Designing a minibinder against a bacterial DUF5069 domain-containing protein

The binder covers a patch of helices and loops on a bacterial DUF5069 domain-containing protein, where acidic and basic side chains lie among tyrosines and a tryptophan.

Target sequence: MSMKNKGKDLTKEAPRSPHEKIGGFVIIARAIDKCRAELWGKAGEYRFDCPLDNYLFSFKGLKGADVKKFVETGASDGEIVEWVKKNGMPKTEAEIAEWSKTIAVNNYSSEPDSKSWLEGENRRLGLQKDGTLFDMLDADDATCFKGGSNVCL

Starting binder, 78 residues: MTEEEYLERFREILERGAEYPDPSDLRRAARAAIPDREQFARVLQLALSSGSRDALRGAGIPEEEIDRRMRVLELFQR

Computed backbone of the complex, before any changes:
Amino acid sequence: MSMKNKGKDLTKEAPRSPHEKIGGFVIIARAIDKCRAELWGKAGEYRFDCPLDNYLFSFKGLKGADVKKFVETGASDGEIVEWVKKNGMPKTEAEIAEWSKTIAVNNYSSEPDSKSWLEGENRRLGLQKDGTLFDMLDADDATCFKGGSNVCL
Amino acid sequence: MTEEEYLERFREILERGAEYPDPSDLRRAARAAIPDREQFARVLQLALSSGSRDALRGAGIPEEEIDRRMRVLELFQR
């Protein structure tokens, strides 16, 4: 059993921002944190293999379950990124960069129901109506850990 | 309150989705009904995994609207 990569306790602090890149991929740092937390039993209200994570998995033609299986070996961030690059559908560095740029500015402009949902969350959080999913997640994470659970109601 | 009772309350809110034209109002109602964050996440997972489509169908909600409400629930996973 490896102890070196058990990850964050997500009942006490947020996972890394979806903006954070490893190997050119947005989302993946956050997905790794959530995956480790699930394996460790400390995911709290966070879920690995959710719709956000599946933007990455669909882009690479991967299954979240297979990614989780590899994370379970105790792999480092770098080893996980190399595994993701080597498996699934091949992508060039340029394709990864373009995908990351495109998804980071996503505000669901072409998906009306998802857009309506995001606009509602942006309003709740005091953000611009047309703000991005990534910025909404950062703001929401910031509110979750500012005090006891009663304050978050 | 038991987890099953929370799931029933959650489904009642979901069935009355027309009363919540803004998806944030739906989330707010569900969070008020299930104040504990970890319990909310678990109940949300249960609602997504089994039975909720049948409950909505039984309440007379059209399939297209059921799809819409279930997609909104998926988006609350973080």

At the start, binder residues 22 to 24, leading into helix 2, meet the target helix bearing Trp117 and Arg123. Binder helix 3 lies along the target loop from Gly44 to Arg47, helix 5 also reaches Trp117, and the terminal Arg78 sits among the target's Glu45, Asp140 and Asp141. All structures and effects on binding here are computed, so they are plausible guesses rather than measurements.

Each round edits the template, meaning the best design so far.

What happens when the binder takes R27V in helix 2 with E74R and L75F in helix 5?

Prediction: The combination is computed to be highly unfavorable. No reliable binding position emerges. Binder Leu75 originally rests against the target's Tyr108, Ser114 and Trp117, where a phenyl ring may fit poorly, but any of the edits could be responsible.

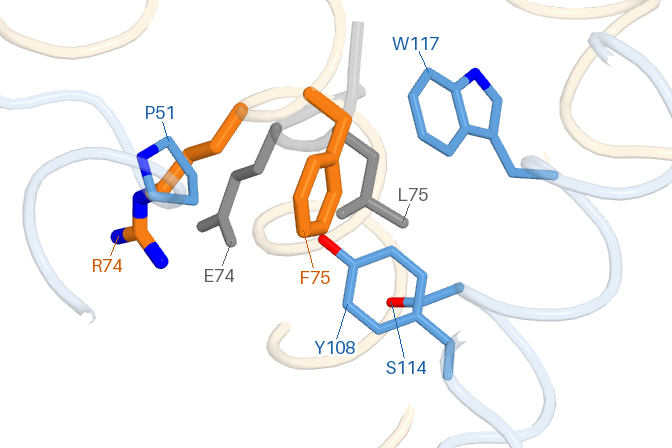
L75F and E74R, with old side chains gray, new ones orange, and target Pro51, Tyr108, Ser114 and Trp117 blue. Each close-up shows one of several predicted models, with close polar atoms joined by dashes; some don't hold up in repeat predictions, and the text doesn't count them.

How does R42Y, in helix 3, fare?

Prediction: This design is predicted to bind more weakly. Neither arginine nor tyrosine makes lasting contact with the target, so the contacts do not explain the loss.

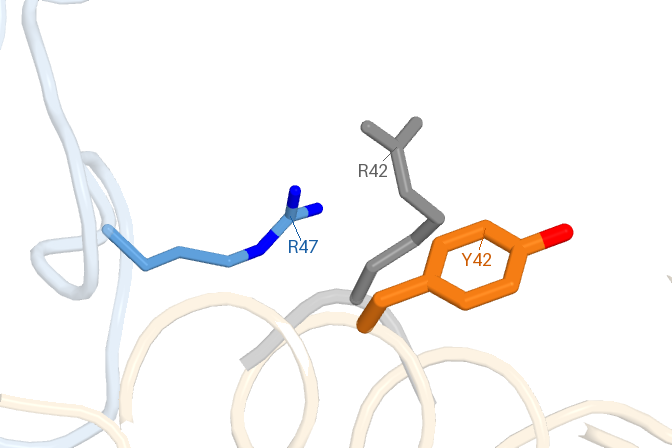
R42Y, shown with target Arg47.

What does R37D do in the same helix?

Prediction: It is predicted to be severely damaging. Binder Arg37 forms a salt bridge with target Glu45 and leans against Cys144 and Cys152. With aspartate the binder cannot be placed reliably, plausibly because attraction to Glu45 becomes repulsion.

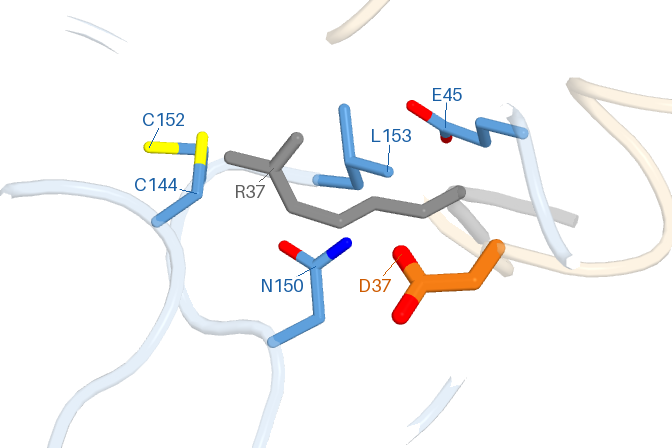
R37D, with target Glu45, Cys144 and Cys152.

What about Q77S, in the binder's tail?

Prediction: Much weaker binding is predicted. Binder Gln77 lies against the target's Cys50 and Pro51, and the serine version has no well-defined complex. Serine may be too short to cover that surface.

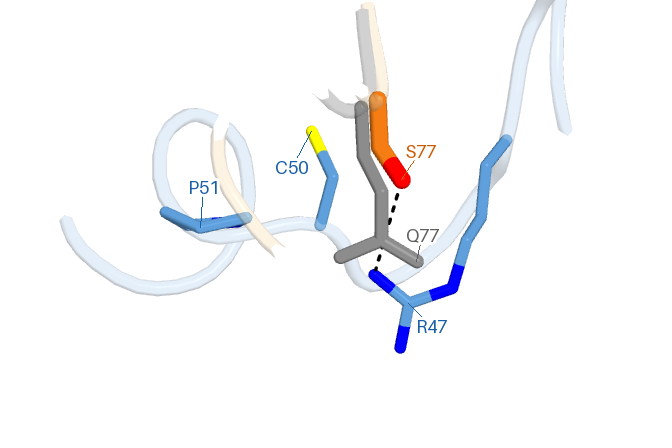
Q77S, with target Arg47, Cys50 and Pro51.

What follows from R78K, at the binder's tip?

Prediction: The edit is predicted to be advantageous, and it enters the template. Lysine keeps the salt bridges to target Glu45, Asp140 and Asp141 and the backbone hydrogen bond to Lys34. It gives up a hydrogen bond to target Tyr46, but also avoids arginine's close approach to target Arg30, so its more compact charged group may suffer less repulsion. Binder Gln77 also gains contact with target Arg47.

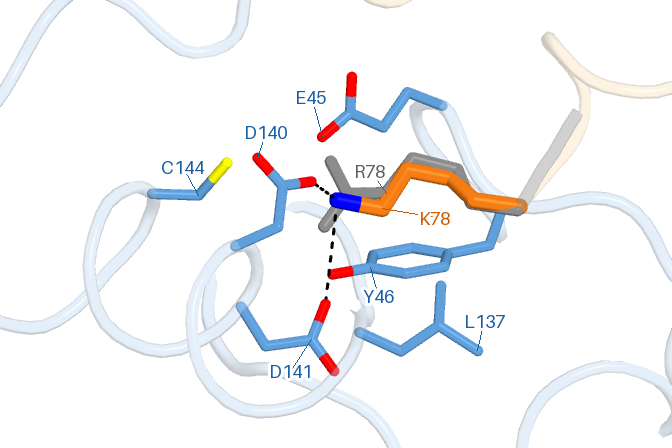
R78K, with target Glu45, Tyr46, Asp140 and Asp141.

How does P21K, in the loop before helix 2, turn out?

Prediction: The design is predicted to bind more tightly and becomes the template. Proline has no lasting target contact, while lysine comes near the similarly charged target Arg123, which does not explain a gain. Removing proline might let the loop settle more comfortably.

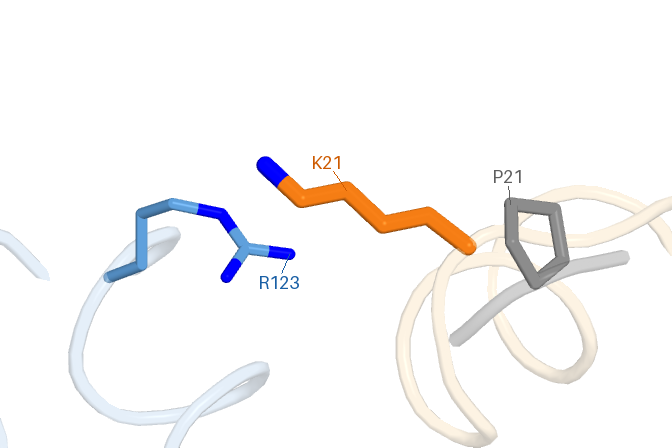
P21K, with target Arg123.

What comes of S24A, L75M and Q77V together?

Prediction: This round is computed to be strongly unfavorable. The binder no longer docks convincingly. Alanine lacks the hydroxyl of binder Ser24, a residue that hydrogen bonds to target Glu121 and the Gly120 backbone. The other edits alter side chains facing target Trp117 and Pro51, so the blame cannot be assigned.

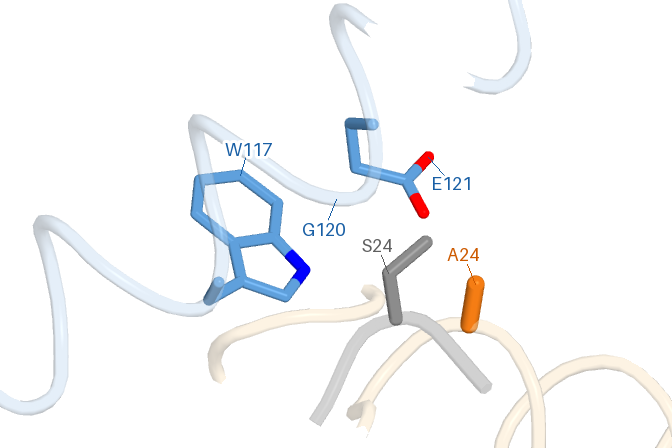
S24A, with target Trp117, Gly120 and Glu121.

What is the effect of D25E, in helix 2?

Prediction: It is predicted to be very damaging. Binder Asp25 only grazes target Arg123, and glutamate finds no steady partner. Meanwhile, target Glu45 loses its salt bridge to binder Lys78 and gains one to binder Arg27, suggesting a disturbance beyond the edited site.

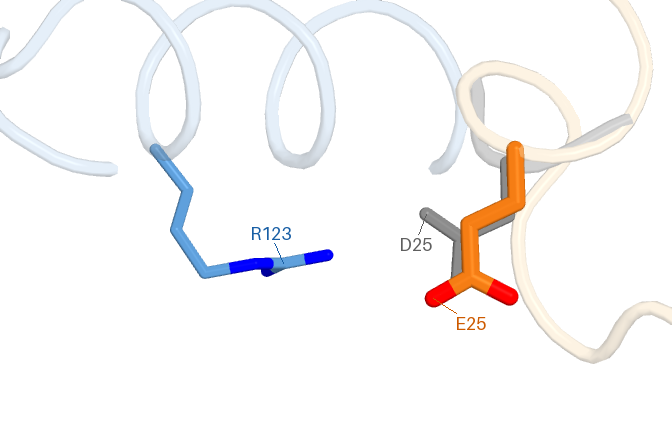
D25E, with target Arg123.

How do R31K in helix 2, R68A in helix 5 and K78L fare as a set?

Prediction: The design is predicted to bind far more weakly. Binder Lys31 gains a salt bridge to target Glu45, but Ala68 loses the one to target Asp113. Binder Leu78 leaves the acidic cluster for the target's Cys50, Pro51 and Leu137, and helix 3 loses contacts. The lost charges are a likely cause, though no edit is isolated.

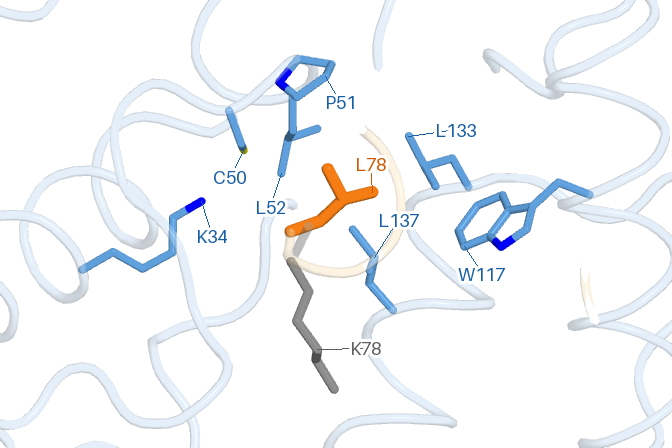
K78L, with target Cys50, Pro51 and Leu137.

What if D25E comes with Q39L in helix 3 and V72M in helix 5?

Prediction: The set is computed to be favorable, and all three edits join the template. Binder Glu25 now forms a salt bridge with target Arg123, while neither Leu39 nor Met72 steadily touches the target. Since D25E alone is predicted to be very damaging, its companions appear to matter, perhaps by adjusting how the binder's helices sit.

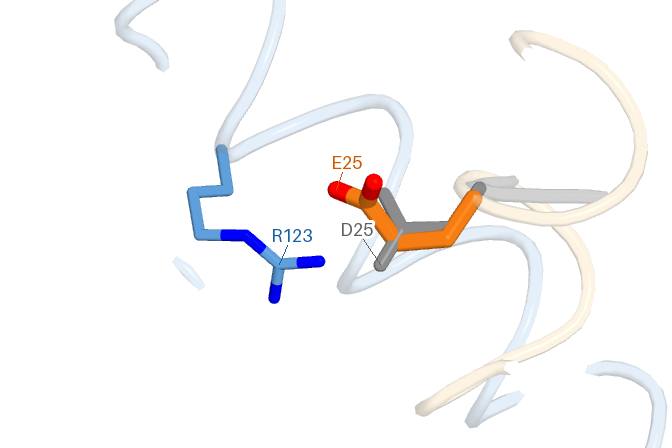
D25E, shown with target Arg123.

What does D22E do, just before helix 2?

Prediction: It is computed to be very unfavorable. Either acid pairs with target Arg123, but binder Ser24 loses its hydrogen bond to the target's Gly120 backbone, and binder Lys78 its bridge to Glu45. The longer side chain may keep its own partner by displacing other parts of the binder.

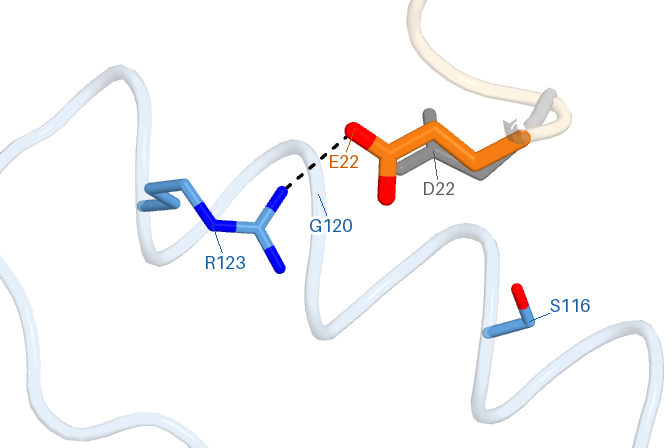
D22E, with target Ser116, Gly120 and Arg123.

How does the template respond to R27S, E38Q and F76A, in helices 2, 3 and 5?

Prediction: Weaker binding is predicted. Binder Gln38 keeps contact with target Gly44 and adds Thr11. Target Trp117, however, loses the ring of binder Phe76 and is only brushed by Ala76 and Ser27. The lost aromatic packing may be the cost, though this round cannot separate the edits.

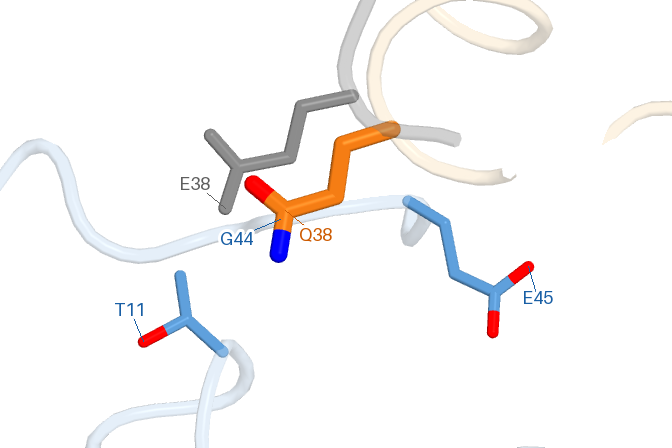
E38Q, with target Thr11, Gly44 and Glu45.

What happens with Q77W in the tail?

Prediction: The edit is predicted to be highly damaging. Glutamine touches the target's Arg47, Cys50 and Pro51, whereas tryptophan retains only Arg47. The binder shifts, separating its Asp22 from target Arg123 and its Pro23 from Ser116 and Trp117. The ring is probably too bulky for this spot.

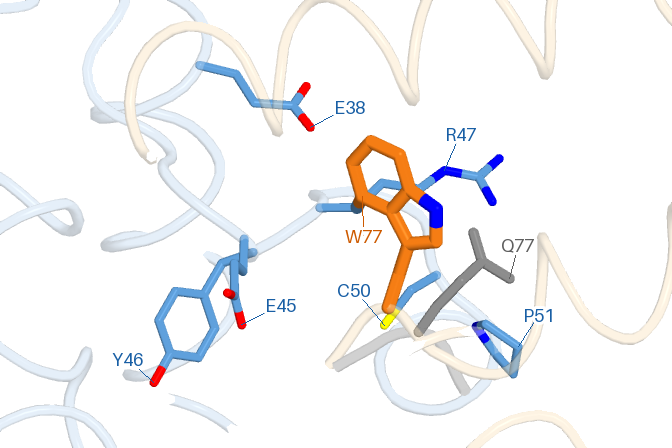
Q77W, with target Arg47, Cys50 and Pro51.

And K78V, next door?

Prediction: This design is predicted to bind much more weakly. It has no dependable bound arrangement. Valine cannot replace lysine's salt bridges to target Glu45, Asp140 and Asp141, which suggests that the positive charge anchors the tail.

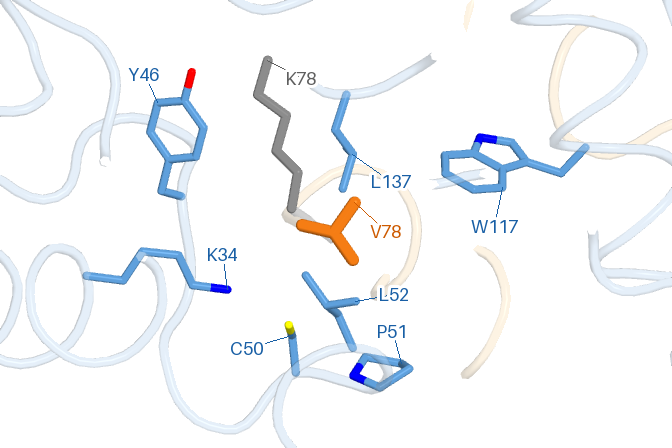
K78V, with target Lys34, Tyr46, Pro51 and Leu137.

What do E25H, Q45N and L75I do together?

Prediction: They are computed to be strongly unfavorable. Binder His25 loses the bridge to target Arg123. In helix 3, the shorter Asn45 loses glutamine's hydrogen bond to target Arg47, while binder Ile75 keeps target Trp117 but not Ser114. Binder residues 22 to 24 also lose contacts, so the damage may have several sources.

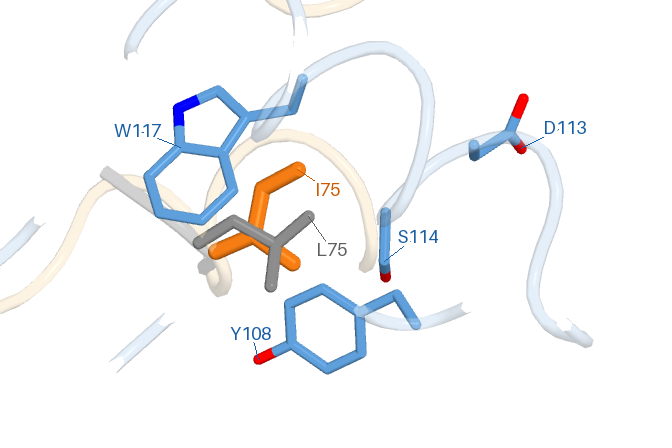
L75I, with target Tyr108, Asp113, Ser114 and Trp117.

What results from K21P, E25D and K78R, which restore the starting residues there?

Prediction: Far weaker binding is predicted. Binder Asp25 does not hold target Arg123, and Arg78 bridges to target Asp140 but not Glu45 or Asp141. Binder Arg68 also loses its bridge to target Asp113. Leu39 and Met72 remain, so they seem unable to sustain the template's gains alone.

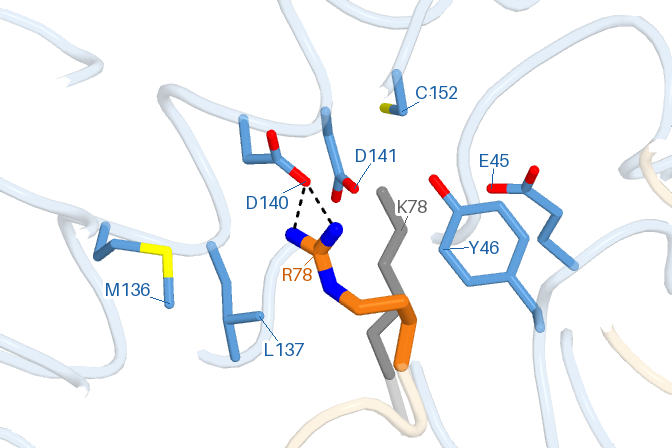
K78R, with target Glu45, Tyr46, Asp140 and Asp141.

The best design carries P21K, D25E, Q39L, V72M and R78K. It has a confidently modelled interface and is predicted to bind far more tightly than the start.

Final sequence: MTEEEYLERFREILERGAEYKDPSELRRAARAAIPDRELFARVLQLALSSGSRDALRGAGIPEEEIDRRMRMLELFQK

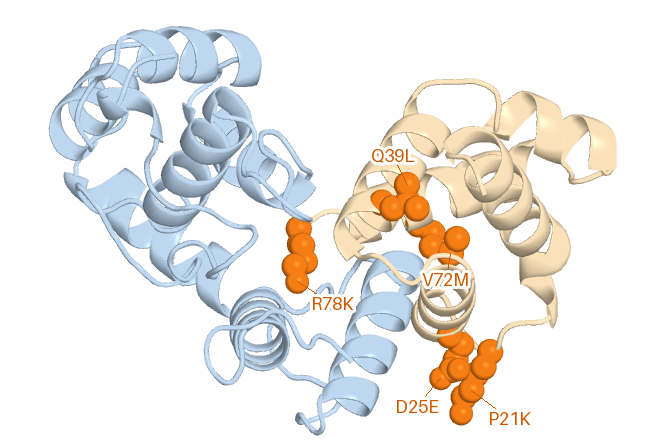
The final complex, with the target pale blue, the binder pale orange and side chains that differ from the start as orange spheres.

What does this target want from a binder? The predictions favor positive charges facing its acids: binder Lys78 among Glu45, Asp140 and Asp141, binder Arg37 at Glu45, and binder Arg68 and Arg71 at Asp113. Target Arg123 is best met by Asp22 and Glu25, the latter favored only alongside Leu39 and Met72. Lysine is preferred to proline at binder position 21, for unclear reasons.

The predictions also favor a medium-sized glutamine at binder position 77. Less directly supported are binder Pro23, Leu75 and Phe76 as nonpolar cover for target Trp117, and binder Ser24 and Gln45 as hydrogen-bond partners for Glu121 and Arg47. In the binder, the predictions argue against an acid at 37, tyrosine at 42, a nonpolar residue at 78, a much smaller or larger side chain at 77, and a longer acid at 22.